The target is a NIPSNAP family protein from Oscillospiraceae.

Target sequence: MYELRIYHINPGKLDLVVQRFEQHTFHIFERLGIQVVDFWVDCSGDDTLYYIVKWADKAEMDEKWGLFVDDAEWKAAYADSEKDGETVHTIENHLMERLAGAPQNWA

Starting nanobody, numbered sequentially along the chain: DVQLVESGGGLVQAGGSLGLSCAASGTVSSNMKVGWYRQAPGKQREMVATSQIGLPPYYADSAKGRFTISRDNAKNTVYLQMNSLKPEDTAVYYCNYIRRRSRTGEDDYWGQGTQVTVSS

The two are predicted to dock like this:
Amino acid sequence: MYELRIYHINPGKLDLVVQRFEQHTFHIFERLGIQVVDFWVDCSGDDTLYYIVKWADKAEMDEKWGLFVDDAEWKAAYADSEKDGETVHTIENHLMERLAGAPQNWA
Amino acid sequence: DVQLVESGGGLVQAGGSLGLSCAASGTVSSNMKVGWYRQAPGKQREMVATSQIGLPPYYADSAKGRFTISRDNAKNTVYLQMNSLKPEDTAVYYCNYIRRRSRTGEDDYWGQGTQVTVSS
Repeated sequence: MYELRIYHINPGKLDLVVQRFEQHTFHIFERLGIQVVDFWVDCSGDDTLYYIVKWADKAEMDEKWGLFVDDAEWKAAYADSEKDGETVHTIENHLMERLAGAPQNWA
Repeated sequence: DVQLVESGGGLVQAGGSLGLSCAASGTVSSNMKVGWYRQAPGKQREMVATSQIGLPPYYADSAKGRFTISRDNAKNTVYLQMNSLKPEDTAVYYCNYIRRRSRTGEDDYWGQGTQVTVSS
């Protein structure tokens, strides 16, 4: 099972969110065993971050997101990035399965 | 469609506590962003607290350390616990849900509000 996550970021805040990912979120995902396919930023000038997570099932997804939200390093990083206002306006998530017979995936 | 009903408002003395709740019905999901806003007479509506998936709650400076947003997805209910209330907290408090429709669009839902009055 895969989860597409889309962060719609407030104007002028994309760099703060990207820095938080680079300095903390990538490492935290690895430490918690959250298996990410990859990360992308929007090419069209929208302040938008995309990433895809691979999950065994919904139970793992719910457990691991619970661990992430409660993580002390994450909470500290979030408090720092948000000190001058909310950086992420909204987040979408979409649960997906690979098309049958698709030749390759990232993990 | 989504309908929101706030409750728990009332009159309370300064330094007191009050708990608000927002019951949501209709096409509600746990990935919707939720929030509490307030509007005092003659002022613009302002954010108090927000909550969305993957992020800790976010609070306005005026609410930090005194207010706590929480969410019960099984009941489709959002809460705002308000402690150490001040007369400046007197306002109509509104619950807000946001659904992302598409990459460029969203649906924004509001309740009718609940009055909180803090006496000195």

All structures and binding effects here are predicted by computer, not measured in a lab.

The E106->Y design's predicted affinity for the target is maintained. In the binder's CDR3 loop, glutamate hydrogen-bonds to target H89, while tyrosine rests against it. The trade appears even, and the starting design remains the incumbent, the best so far.

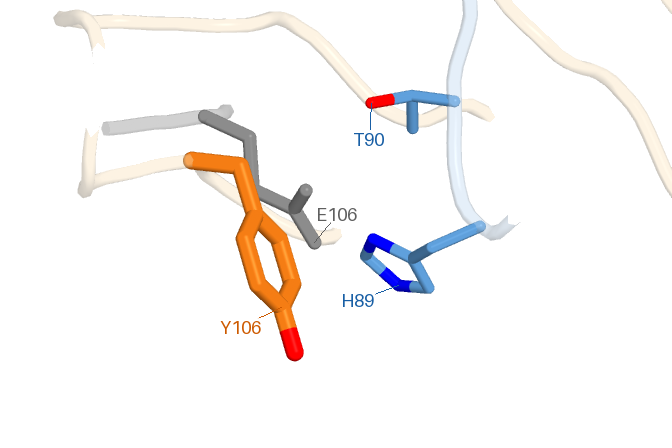
E106->Y beside target H89 and T90, with the old side chain gray, the new one orange and target residues blue. Here and below, any dashes link polar atoms that lie close in one sampled model; the description keeps to bonds found in a majority of the models.

After I53->H, P57->D and T104->E, modelled binding remains comparable. In CDR2, I53 lies against target I91, whereas histidine only grazes it, R5 and W65. Neither new acid finds a steady partner, and binder P56 loses its backbone hydrogen bond to target Y78. These losses seem affordable, but the edits are not kept.

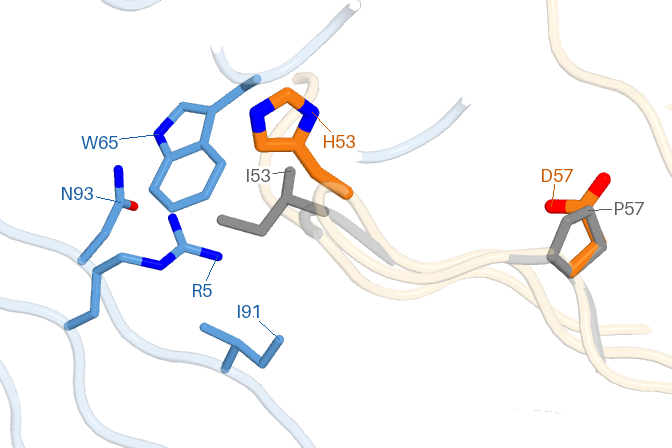
I53->H and P57->D with target R5, W65, I91 and N93.

Adding G54->N should make binding tighter. This CDR2 glycine only brushes target R5, F68, V69 and W74. Asparagine hydrogen-bonds to R5 and leans on target W65, apparently filling unused space with an amide that suits the arginine. Although binder L55 loses contact with target V88 and P56 loses its backbone bond, this becomes the incumbent.

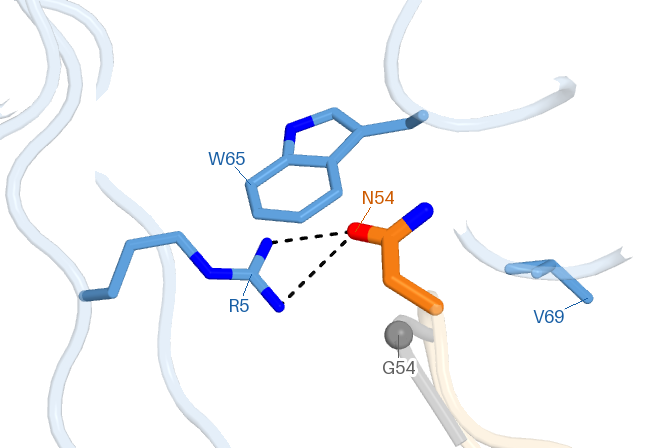
G54->N with target R5, W65 and V69.

Given I53->V, N54->S and Y58->F, computed binding stays level. Each smaller residue keeps part of the old job: valine meets target I91, serine bonds to target R5, and phenylalanine covers target E82, G85 and E86. The W65 contact and tyrosine's bond to the E86 backbone disappear without evident net cost. The incumbent stays.

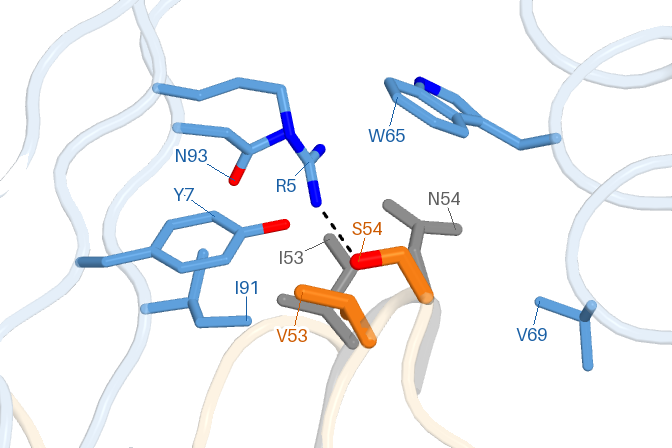
N54->S and I53->V with target R5, W65 and I91.

With I53->H, N54->G and P57->D, predicted binding goes down, so the edits are discarded. Glycine surrenders the contacts with target R5 and W65, histidine hardly reaches target I91, and aspartate has no steady partner. The edits at 53 and 57 were tolerated earlier, which makes losing N54 the likeliest cause.

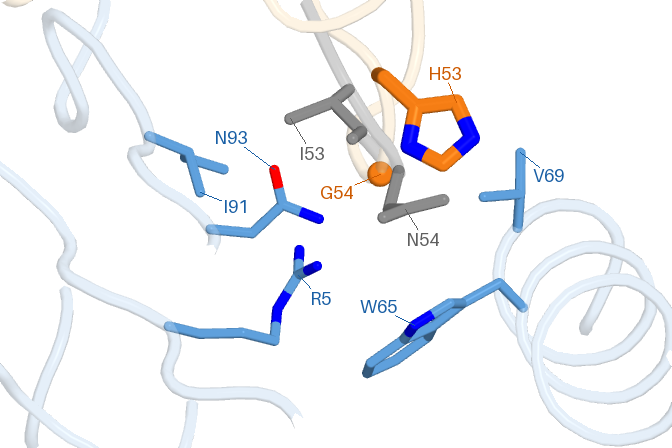
N54->G and I53->H with target R5, W65 and I91.

With L55->F and D108->E, the binder is expected to grip the target better. In CDR2, leucine sits among target W74, Y78 and I91. Phenylalanine keeps those neighbours and also reaches Y7 and V88, plausibly filling this aromatic pocket more completely. Binder position 108 has no steady contact before or after, although the edits are not tested separately. Both enter the incumbent.

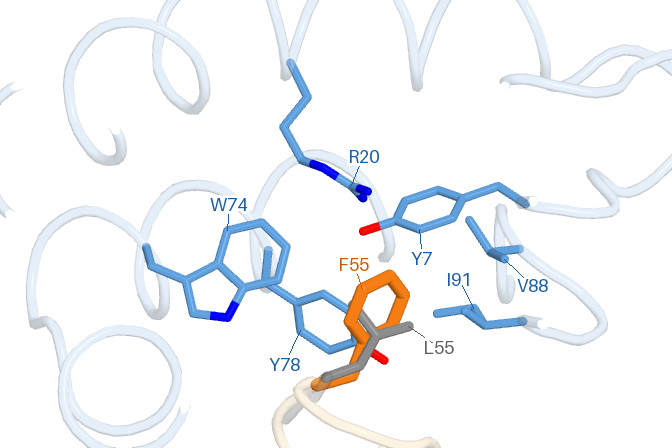
L55->F among target Y7, W74, Y78, V88 and I91.

For the design with N31->W and R103->P, predicted affinity decreases. In CDR1, tryptophan replaces a hydrogen bond to target N93 with simple packing. In CDR3, proline removes a salt bridge to target D46. Binder Q52 also loses its bond to the target's H89 backbone, and I53 slips off target I91. Either edit could be responsible, and neither is kept.

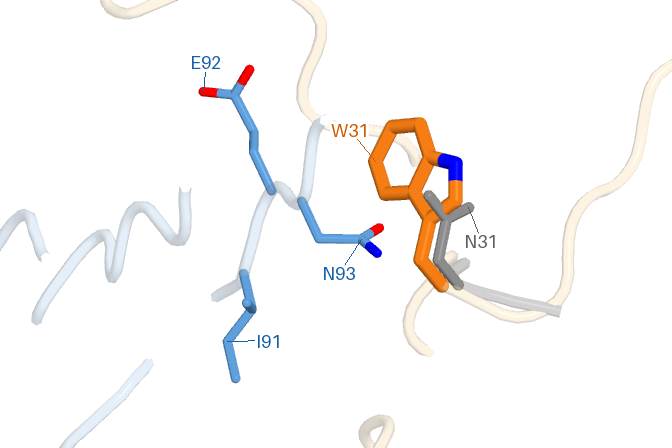
N31->W beside target I91, E92 and N93.

After N31->S, I98->R and R99->V, computed binding remains comparable. Serine preserves the bond to target N93, suggesting that a small polar group suffices. Arginine lies against target H89 and T90, which isoleucine only skimmed, while position 99 stays without a steady partner. Binder R100 loses its bond to target H8, perhaps offsetting the gain. The incumbent holds.

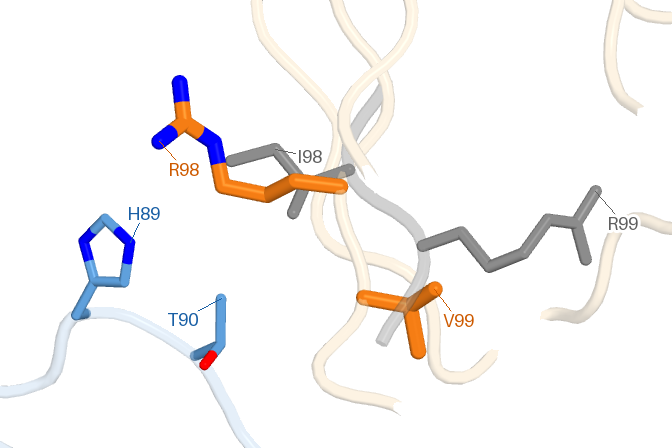
I98->R and R99->V near target H89 and T90.

Adding I98->R, R99->V and R103->S should make binding no different. This time R98 also hydrogen-bonds to target H89, while R100 again loses its bond to target H8. Serine gives up the salt bridge to target D46, so that bridge seems either dispensable or compensated for. None of the edits is carried forward.

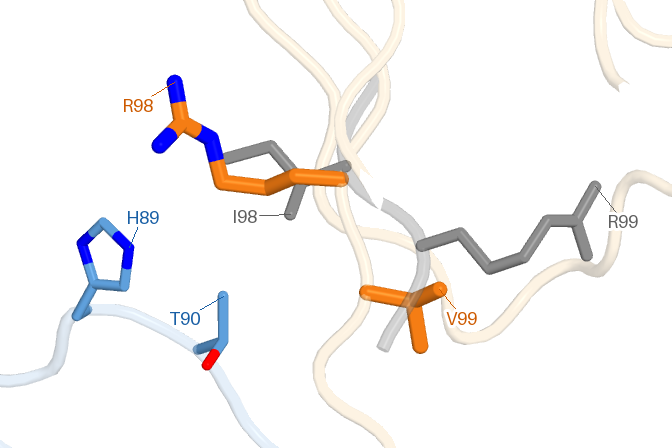
I98->R and R99->V with target H89 and T90.

Given F55->Y and I98->N, predicted binding drops sharply, and the incumbent stands. Tyrosine retains the pocket contacts and adds a hydrogen bond to target R20, while position 98 remains peripheral. New polar contacts appear elsewhere too, but binder I53 leaves target I91, and N54 and R100 lose their bonds to target R5 and H8. Accommodating the hydroxyl may disturb CDR2, though a cost from N98 cannot be excluded.

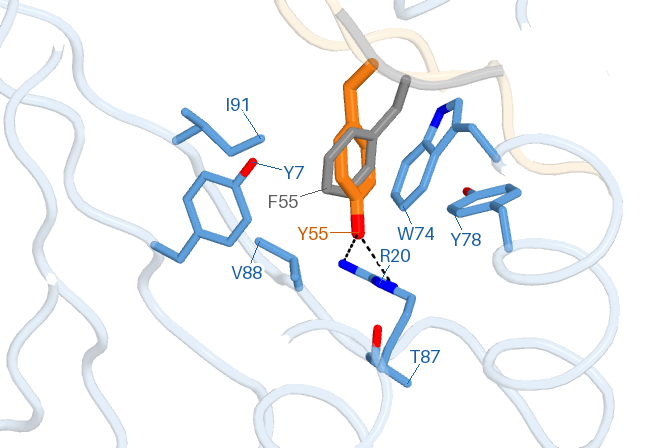
F55->Y among target Y7, R20, W74, Y78, V88 and I91.

With I53->V alone, modelled binding goes down. Valine still touches target I91, and other binder residues even gain contacts, so the contacts do not explain the decline. The same edit was tolerated alongside S54, L55 and F58, suggesting that its effect depends on its neighbours. Isoleucine stays.

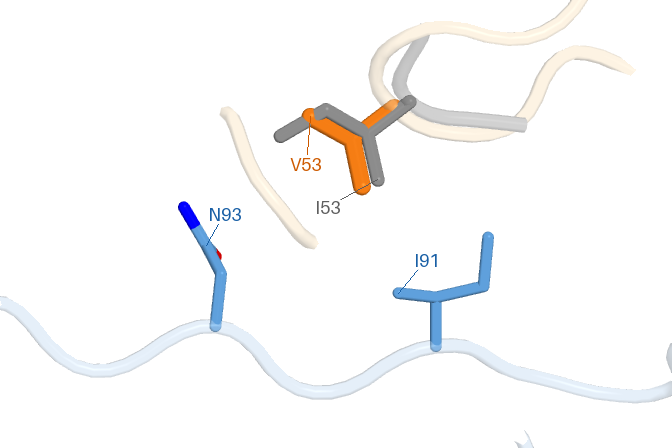
I53->V beside target I91 and N93.

With R100->Q, T104->D and D107->E, the binder is predicted to grip the target better. Glutamine gives up arginine's hydrogen bond to target H8 but keeps the one to T90, nestling against H8, T90 and E92. Binder R103 now rests on H8 as well. Positions 104 and 107 have no steady contacts before or after. A snugger CDR3 or its more negative charge might help, and all three edits join the incumbent.

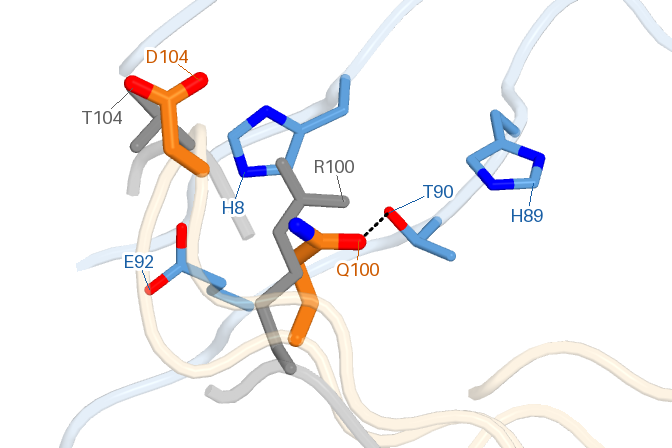
R100->Q and T104->D with target H8, H89, T90 and E92.

For the design with Q52->F and R103->N, computed affinity decreases greatly. Phenylalanine spreads along target V88 through I91 but cannot make glutamine's hydrogen bond to the H89 backbone, and binder I53 loses I91. Asparagine abandons target H8 and D46. Since an earlier design tolerated losing R103, the polar anchor at 52 is probably the larger loss. Both edits are dropped.

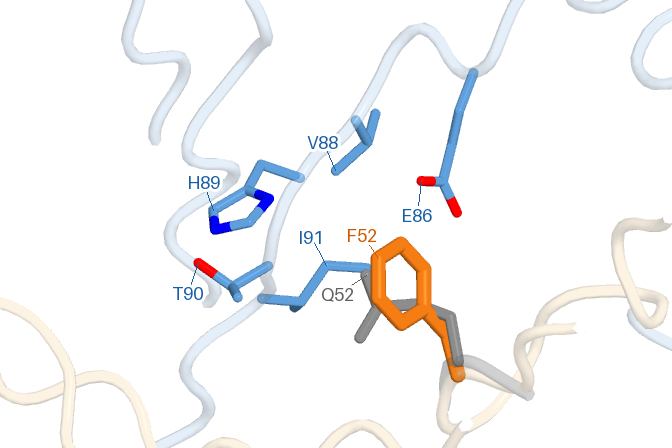
Q52->F along target V88, H89, T90 and I91.

After F55->W and I98->F, predicted binding deteriorates severely. Tryptophan touches the same pocket residues as phenylalanine, and F98 adds target H89 to its T90 contact. Despite new bonds to the target backbone, binder Q52 and I53 stop packing against target I91, and T50 loses its bond to target E86. Extra bulk at either site may displace these neighbours. The incumbent is unchanged.

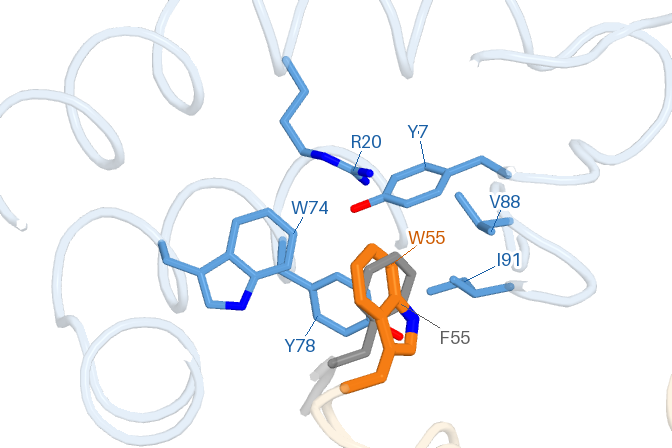
F55->W among target Y7, W74, Y78, V88 and I91.

Adding K33->R, N54->G and F55->L should make binding much weaker. In CDR1, lysine forms a salt bridge with target E86 and bonds to the H89 backbone, yet arginine holds neither despite its matching charge. Glycine forfeits the bond to target R5, leucine loses target Y7 and W74, and the whole binder shifts. With earlier edits undone at the same time, arginine's share of the damage is unclear. The design is set aside.

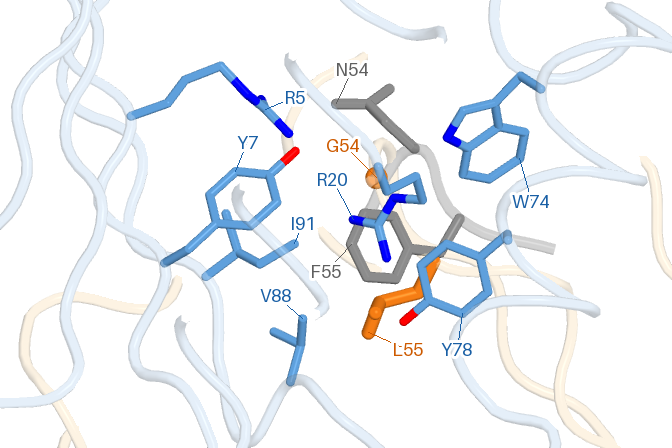
F55->L and N54->G with target R5, Y7, W74, Y78, V88 and I91.

Given T50->D, N54->Y and F55->D, predicted binding drops steeply. The binder cannot be placed reliably, so its new contacts are unknown. Chemistry suggests that D50 could repel target E86, threonine's former partner, while Y54 could crowd target R5 and W65, and D55 would bring a charge into a greasy pocket. None is kept.

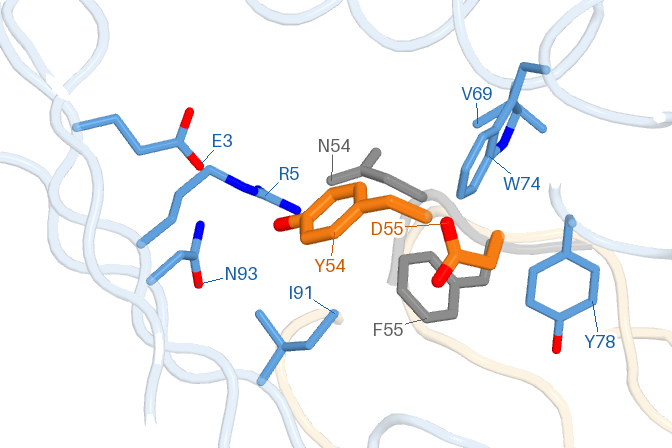
N54->Y and F55->D, laid onto the incumbent's pose, with target R5, W74, Y78 and I91.

The best design overall carries G54->N, L55->F, R100->Q, T104->D, D107->E and D108->E, and is predicted to bind far better than the start.

Final sequence: DVQLVESGGGLVQAGGSLGLSCAASGTVSSNMKVGWYRQAPGKQREMVATSQINFPPYYADSAKGRFTISRDNAKNTVYLQMNSLKPEDTAVYYCNYIRQRSRDGEEEYWGQGTQVTVSS

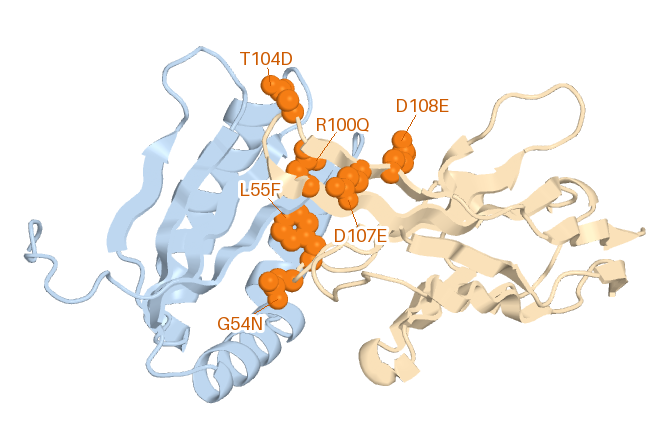
The final complex, with the target pale blue, the binder pale orange and side chains that differ from the start as orange spheres.

The predictions favor an interface built around CDR2. Phenylalanine at binder position 55 suits the target pocket of Y7, W74, Y78, V88 and I91. Beside it, they favor a small hydrogen-bonding residue at 54 for target R5, isoleucine at 53 against target I91, and glutamine at 52 for the target's H89 backbone. Binder P56 and an aromatic ring at 58 cover the adjoining helix and loop.

Around that core, the favored design keeps binder K33 and T50 on target E86, a small polar residue at 31 for target N93, and Q100 against target H8, T90 and E92. Its acidic edits at 104, 107 and 108 have no separately demonstrated benefit.

Designs with a larger or more polar residue at 55, or a bulky ring replacing the hydrogen bond at 31 or 52, all fare worse in the predictions, though each carries other edits. New contacts alone are a poor guide: what the predictions favor is filling space while leaving the neighbouring anchors in place.